Scientist: A phenylalanine stands out on the strand near the C terminus of our target, a DUF5615 domain-containing protein. A helical minibinder of 94 residues sits against that strand and the neighbouring helices.

The target sequence is: MKIRFQADADLNQRIVRAVRRGQPAIDFQTADEAQIRTLNDPEVLATAAAEARIVVTHDRTTMPVHFATFIGRQNSPGVFVLSQFLPLKLATGELIMIWEASEAEEWTNILQFLPL

The starting binder is: SEEEEEEVLEALEEIAKEYDDDEFDDFPAAFRKQLKKAKSDEEREEVVQLYLNLIEALRKNAAQFGTKKGREARRKALEKRWKALKKKKKKKKQ

Predicted starting complex, target first:
Amino acid sequence: MKIRFQADADLNQRIVRAVRRGQPAIDFQTADEAQIRTLNDPEVLATAAAEARIVVTHDRTTMPVHFATFIGRQNSPGVFVLSQFLPLKLATGELIMIWEASEAEEWTNILQFLPL
Amino acid sequence: SEEEEEEVLEALEEIAKEYDDDEFDDFPAAFRKQLKKAKSDEEREEVVQLYLNLIEALRKNAAQFGTKKGREARRKALEKRWKALKKKKKKKKQ
Repeated sequence: MKIRFQADADLNQRIVRAVRRGQPAIDFQTADEAQIRTLNDPEVLATAAAEARIVVTHDRTTMPVHFATFIGRQNSPGVFVLSQFLPLKLATGELIMIWEASEAEEWTNILQFLPL
Repeated sequence: SEEEEEEVLEALEEIAKEYDDDEFDDFPAAFRKQLKKAKSDEEREEVVQLYLNLIEALRKNAAQFGTKKGREARRKALEKRWKALKKKKKKKKQ
């Protein structure tokens, strides 16, 4: 199956817009669309898992610990932790390449720091 | 307890050293930061338990957290696949 993304509240919205523009077939849900801005990391992980979405976040400090606890109890579609210092064009290209070259099932229970 | 906190910190540092991974190097600092934010002994113990879960997961299969070595291999594999897909698109368009 193709990857579906869930933007965490802290993800730069310009990335979501650029990804959607660069590859319109990508299903990339915003934090506002999912109503997750008030949710904590475990709740974001649970919400994304219920919709089979990979979470995309800049949170490299607390998300990994909550992910570790989460996958001890249930499957996660995965998490991408994207560097906040990556230029927009490179961040956009990275996500599109991953989407085009992989399947959602490859990322089950994986937290992947990006860029690769 | 302070003993548990020190044990967690030591284990995180061992793991960071073992994998020589910039992303894992941040875990000890993140742990200290979260302990600073804790307002009670109960909150401190919750932080300790979260990081014990992380340590257990990393020791079981660090590849689930995208080790430096695994990240590089995955990049190469995906780029190769991606280039092949673009080549197929060109061929089909012709």

What kind of evidence do we have?

Colleague: The structures and binding outcomes all come from computational prediction, with nothing measured. Each variant makes replacements in the best binder so far, the template, and is compared with it.

Scientist: How does p.Ala30Ile with p.Leu50Gln fare?

Colleague: It comes out far behind in the prediction. Ile30, in the binder's second helix, meets target Thr61 more fully than alanine does. In the third helix, Leu50 lies against target Val65 and His66, whereas glutamine keeps only Val65. A polar amide may suit that patch poorly, though the replacements cannot be judged separately.

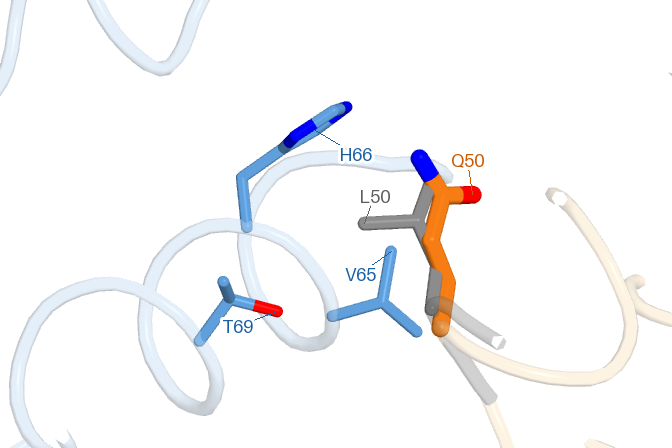
Binder p.Leu50Gln is shown with the old side chain gray, the new one orange, and target Val65, His66 and Thr69 blue. These views use one predicted model apiece and draw its polar contacts as dashes; only those that persist from model to model count as bonds in the text.

Scientist: What about p.Glu23Gln with p.Phe65Asn?

Colleague: The prediction puts it far behind. Neutral Gln23 stays against that strand phenylalanine, target Phe113, but loses glutamate's salt bridge to target Arg60. At binder position 65, a ring resting on target Phe67 and Ala68 becomes a small amide that only grazes target Gln112. Nearby, binder Gln64 loses its hydrogen bonds to the target backbone.

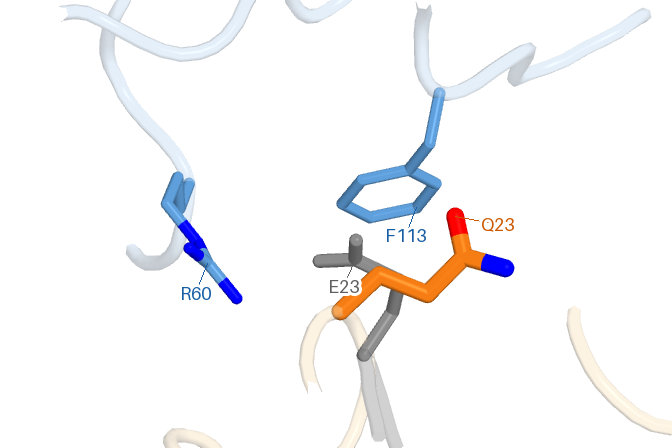
Binder p.Glu23Gln is shown with target Arg60 and Phe113.

Scientist: And p.Glu23Met with p.Glu79Tyr?

Colleague: This variant lands far behind the template. Methionine keeps the contact with target Phe113 but has no charge to pair with target Arg60. Tyr79, in the binder's fourth helix, gains a hydrogen bond to target Glu94 and leans on Met97, so added contacts alone do not ensure a better design.

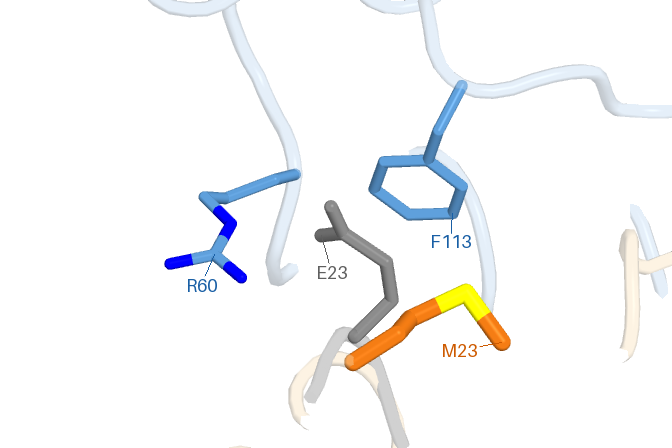
Binder p.Glu23Met appears beside target Arg60 and Phe113.

Scientist: What happens with p.Tyr51Leu and p.Asn53Leu?

Colleague: They come out far behind. Binder position 51 loses its contact with target Val65. Leu53 now touches that valine, but its hydrocarbon side chain cannot make asparagine's hydrogen bond to target Thr69. The modelled binder also shifts, its Phe27 leaving target Pro64 and its Phe24 reaching target Leu86 and Pro87. The original pair may help set the helix in place.

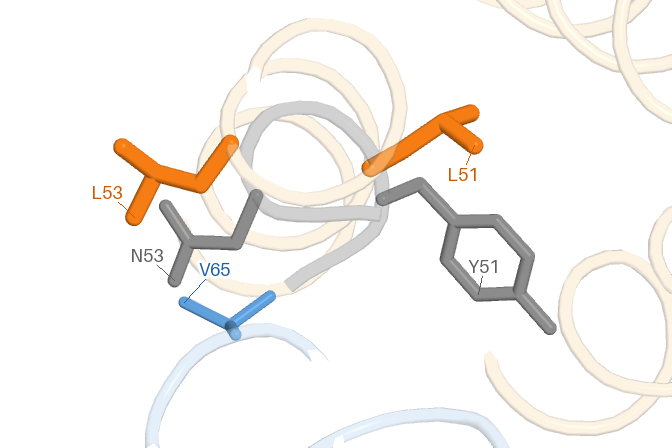
Binder p.Asn53Leu and p.Tyr51Leu are shown near target Val65, with the old binder overlaid on the new pose.

Scientist: How about p.Glu23His with p.Ala57Pro?

Colleague: That pair falls far behind in the prediction. Histidine retains target Phe113 without the salt bridge to Arg60. Pro57, like alanine, only brushes target Ala68. Proline lacks the backbone amide hydrogen that a helix uses, so strain in the binder's third helix is a possible contributor.

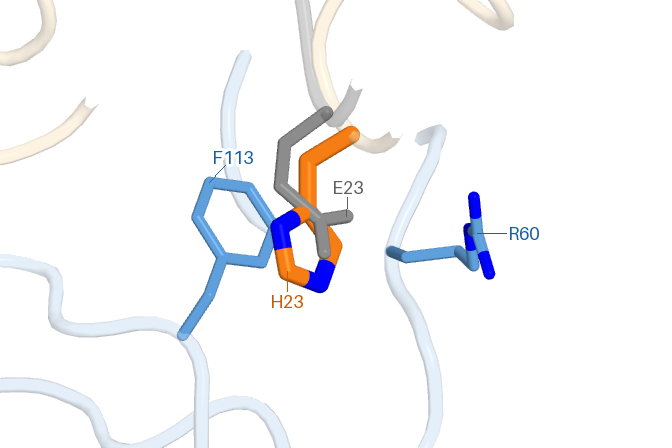
Target Arg60 and Phe113 are drawn around binder p.Glu23His.

Scientist: Where do p.Leu50Glu and p.Gly66Thr leave the design?

Colleague: Far behind the template. Glu50 loses target His66 and puts a charge beside the nonpolar target Val65, which is probably unfavorable. Thr66 reaches target Phe113 better than glycine does, but binder Gln64 loses its bonds to the target backbone and binder Phe65 leaves target Phe67. The added bulk may disturb this end of the helix.

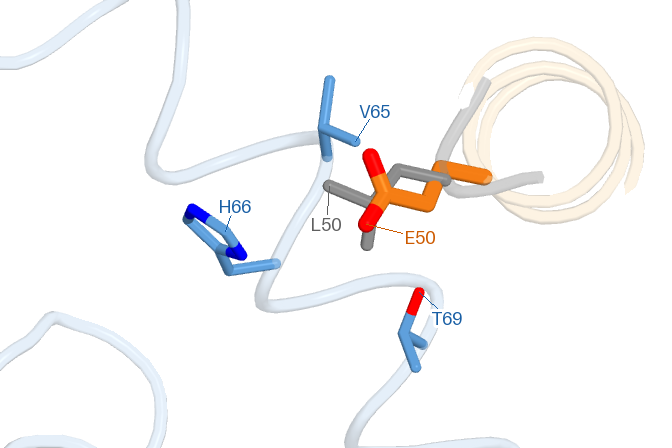
Binder p.Leu50Glu is shown with target Val65, His66 and Thr69.

Scientist: What of p.Ala30Gln with p.Leu85Tyr?

Colleague: In the prediction it trails far behind. Both longer side chains turn glancing contacts into fuller ones, Gln30 with target Thr61 and Tyr85 with target Glu100. Elsewhere, binder Gln64 loses its bond to target Asn109, and binder Arg74 leaves target Leu116. These contacts do not clearly explain so large a drop.

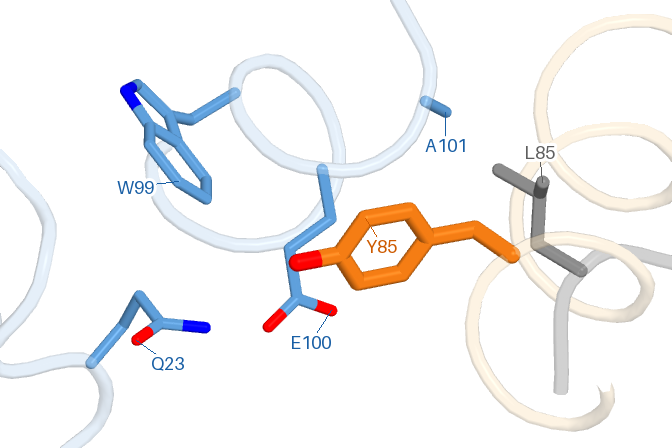
Binder p.Leu85Tyr appears with target Gln23, Trp99, Glu100 and Ala101.

Scientist: And p.Leu50Met with p.Asn61Gln?

Colleague: This variant comes out ahead in the prediction and becomes the template. Methionine, flexible and nonpolar, keeps both target Val65 and His66. Binder Asn61 has no stable target contact, but the longer glutamine reaches target Ile110 and Leu111 and hydrogen bonds to the Leu111 backbone. That reach plausibly helps, though neither replacement is tested alone. The gain comes despite losing binder Glu23's salt bridge and binder Gln64's bonds to the target backbone, so those appear dispensable.

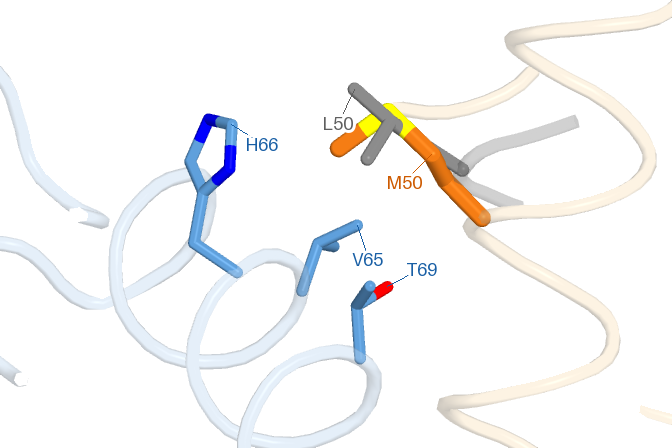
Target Val65, His66 and Thr69 are drawn around binder p.Leu50Met.

Scientist: On that template, what do p.Phe27Leu and p.Met50Ile do?

Colleague: They put the design far behind. Binder Phe27 spans target Thr61, Pro64 and Phe113, while the smaller leucine merely skims target Arg60. Ile50 keeps target Val65 but loses His66. Both replacements remain hydrophobic, which suggests that shape and reach matter too.

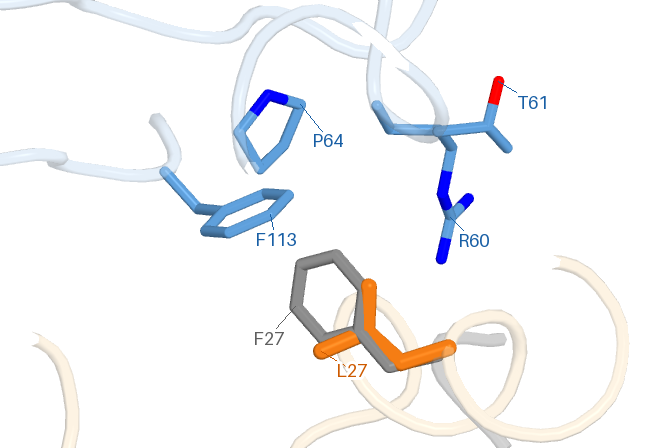
Binder p.Phe27Leu is shown with target Arg60, Thr61, Pro64 and Phe113.

Scientist: How does p.Phe27Trp with p.Phe65Val compare?

Colleague: It comes out far behind. Tryptophan keeps target Phe113 and bonds to the target Arg60 backbone, but gives up Thr61 and Pro64, perhaps because the larger ring fits differently. Val65 loses phenylalanine's contact with target Ile110, while its backbone bonds to target Gln112.

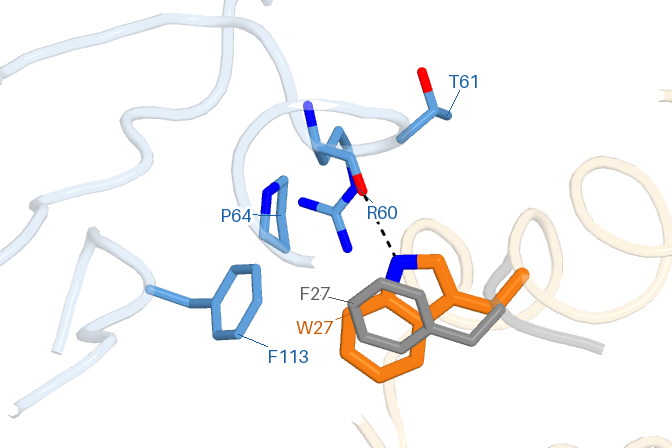
Binder p.Phe27Trp appears beside target Arg60, Thr61, Pro64 and Phe113.

Scientist: What about p.Glu23Asn with p.Ala57Tyr?

Colleague: The prediction places it ahead, and both replacements join Met50 and Gln61 in the template. Asn23 touches target Phe113 as glutamate does, and there is no longer a salt bridge to lose. Where Ala57 meets only target Ala68, tyrosine reaches target Phe67, Ile71 and Leu111 and hydrogen bonds to the Leu111 backbone. A ring with a polar tip seems well suited to a hydrophobic patch beside a strand, although its share of the gain is not isolated. Binder Gln61 meanwhile loses target Ile110.

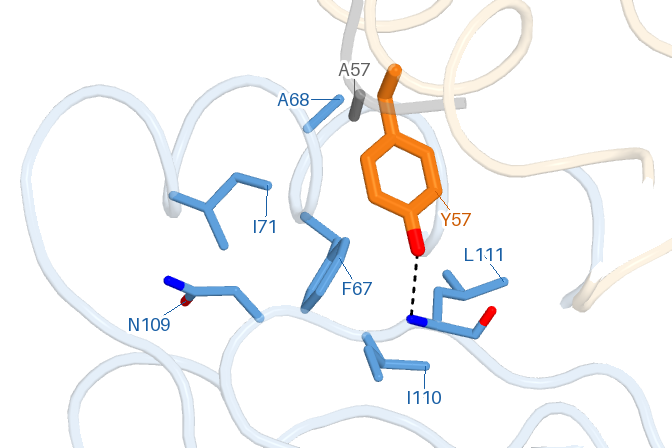
Binder p.Ala57Tyr is shown with target Phe67, Ala68, Ile71, Asn109, Ile110 and Leu111.

Scientist: And p.Asp25Lys with p.Lys91Gly?

Colleague: It is about level, so the template stays. Neither binder position has a lasting target contact before or after, which may be why a charge reversal and the removal of a side chain are tolerated.

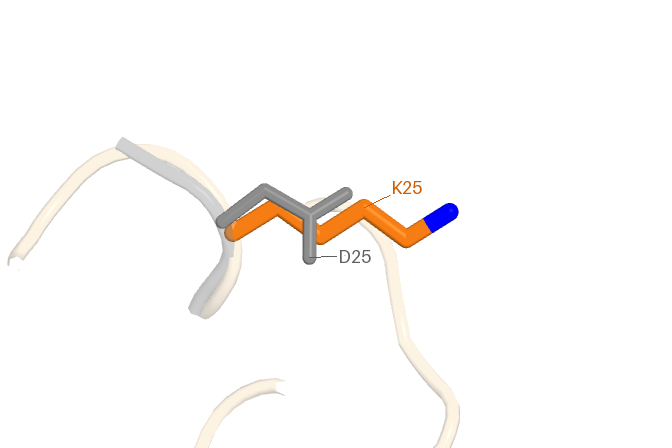
Binder p.Asp25Lys is shown with no target residue near enough to draw.

Scientist: What comes of p.Tyr51Val with p.Leu54Trp?

Colleague: Roughly a tie, and neither is kept. Val51 still touches target Val65. Trp54 retains leucine's contacts with target Pro64, Val65 and Ala68 and adds Phe113, but binder Asp26 loses its salt bridge to target Arg60. Gains and losses may cancel.

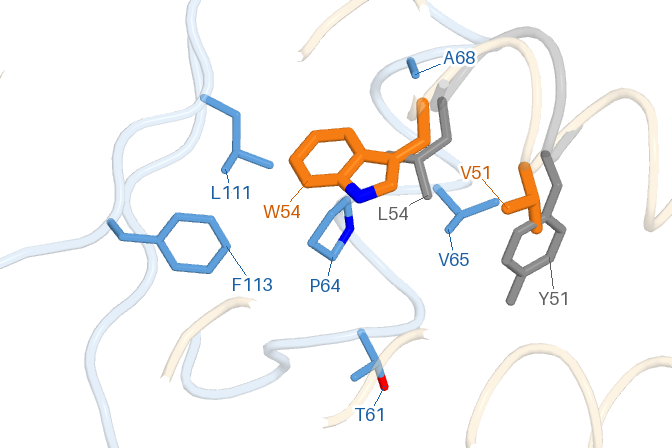
Binder p.Leu54Trp and p.Tyr51Val appear with target Thr61, Pro64, Val65, Ala68, Leu111 and Phe113.

Scientist: How do p.Ala73Arg and p.Arg74Leu fare?

Colleague: They run about even with the template, which stands. Binder position 73 stays clear of the target. Leu74 lies against target Trp107 and Leu116 just as arginine does, suggesting that arginine serves here mainly through its hydrocarbon stem.

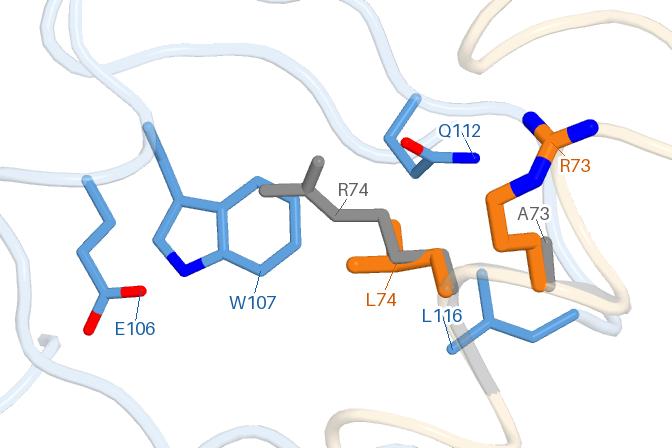
Binder p.Arg74Leu and p.Ala73Arg are shown with target Glu106, Trp107, Gln112 and Leu116.

Scientist: And p.Ala73Arg paired with p.Ala77Ile?

Colleague: The prediction is essentially unchanged, and the pair is not carried forward. Neither the alanines nor their larger replacements engage the target consistently, so the extra bulk on the fourth helix seems to have little to act on.

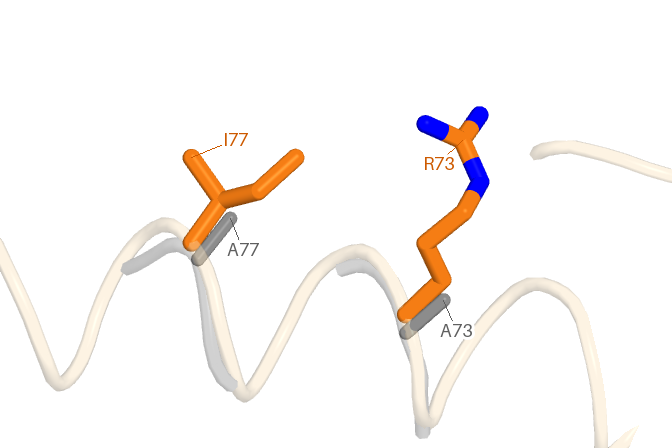
Binder p.Ala73Arg and p.Ala77Ile appear with no target residue within drawing range.

Scientist: What about p.Tyr51Leu with p.Arg75Phe?

Colleague: That variant comes out behind. Leu51 keeps target Val65 this time. Binder Arg75 makes a salt bridge to target Glu94 and a hydrogen bond to the backbone of target Leu116. Phenylalanine rests on target Met97 and Leu116 but can make neither polar link, a likely cost, though position 51 may contribute.

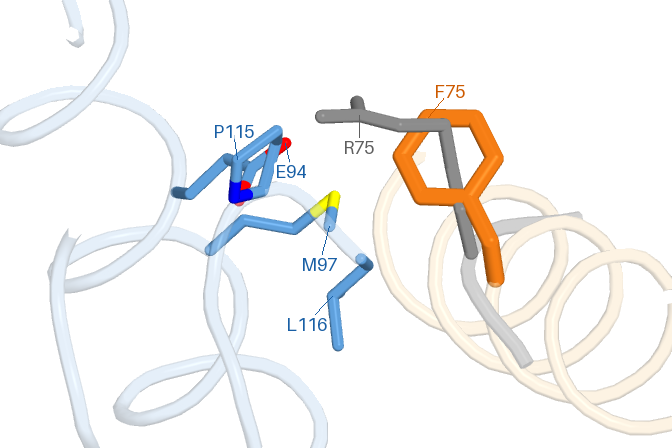
Binder p.Arg75Phe is shown with target Glu94, Met97, Pro115 and Leu116.

Scientist: Where does p.Phe27Leu with p.Arg81Met land?

Colleague: Behind the template. Leu27 again loses target Pro64 and hardly reaches Thr61. Met81 touches target Ala101 but forfeits arginine's bond to that residue's backbone and its salt bridge to target Glu106. Either replacement could account for the decline.

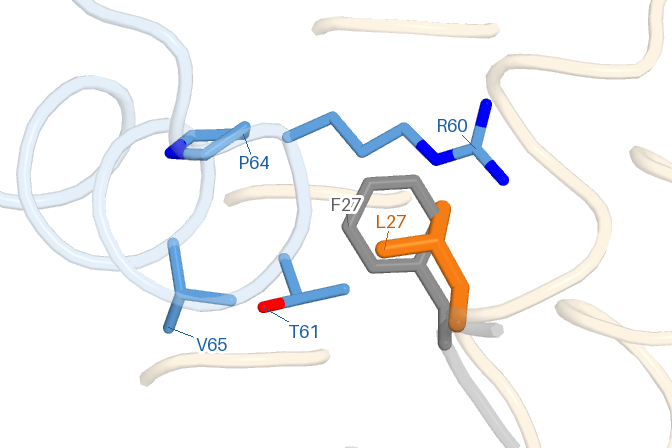
Target Arg60, Thr61, Pro64 and Val65 are drawn around binder p.Phe27Leu.

Scientist: And p.Phe65His with p.Arg71Leu?

Colleague: It comes out about level, leaving the template in place. His65 loses phenylalanine's contacts along target Ile110, Gln112 and Phe113. Leu71 only grazes target Gln112, whereas arginine touches target Phe113 and Leu116 and bonds to the Pro115 backbone. The contacts do not explain why these losses cost so little.

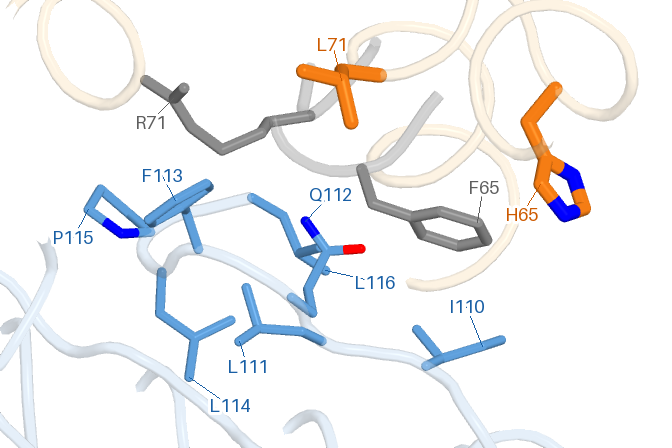
Binder p.Arg71Leu and p.Phe65His are shown along target residues Ile110 to Leu116.

Scientist: Which design is best overall?

Colleague: The one carrying p.Glu23Asn, p.Leu50Met, p.Ala57Tyr and p.Asn61Gln. It comes out ahead of the starting binder, and its interface is predicted with confidence.

Its sequence is: SEEEEEEVLEALEEIAKEYDDDNFDDFPAAFRKQLKKAKSDEEREEVVQMYLNLIEYLRKQAAQFGTKKGREARRKALEKRWKALKKKKKKKKQ

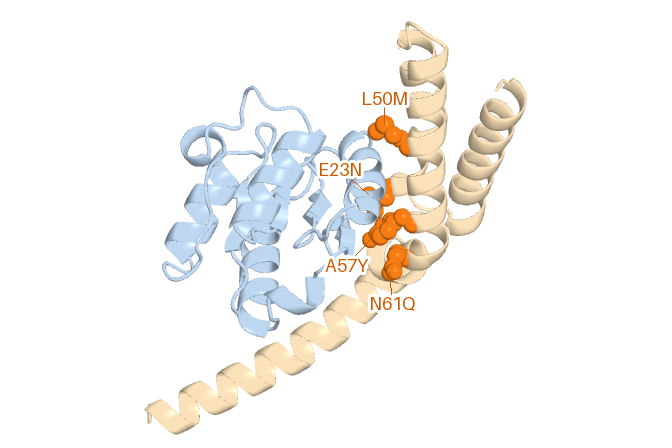
The final complex shows the target in pale blue and the binder in pale orange, with side chains that differ from the start as orange spheres.

Scientist: So what does this target want from a binder?

Colleague: The predictions favor nonpolar cover along the target helix from Pro64 to Ile71. That means phenylalanine at binder position 27, methionine or leucine at 50, and hydrophobic side chains at 51 and 54, where size has some latitude. They also favor reaching the target Leu111 backbone, as binder Tyr57 does in the best design, where Gln61 no longer has a stable contact. On the binder's fourth helix, Arg74, Leu78 and Trp82 cover the surface formed by target Met97, Ala101, Trp107 and Leu116.

Around these patches, the favored design pairs binder Asp26 with target Arg60, binder Asn53 with target Thr69, and binder Arg75 and Arg81 with target Glu94 and Glu106, respectively. Since replacements always come in pairs, advice on any single position is an inference. With that limit, the predictions favor avoiding leucine or tryptophan at binder position 27, polar or beta-branched side chains at 50, proline at 57, and nonpolar replacements for the arginines at 75 and 81.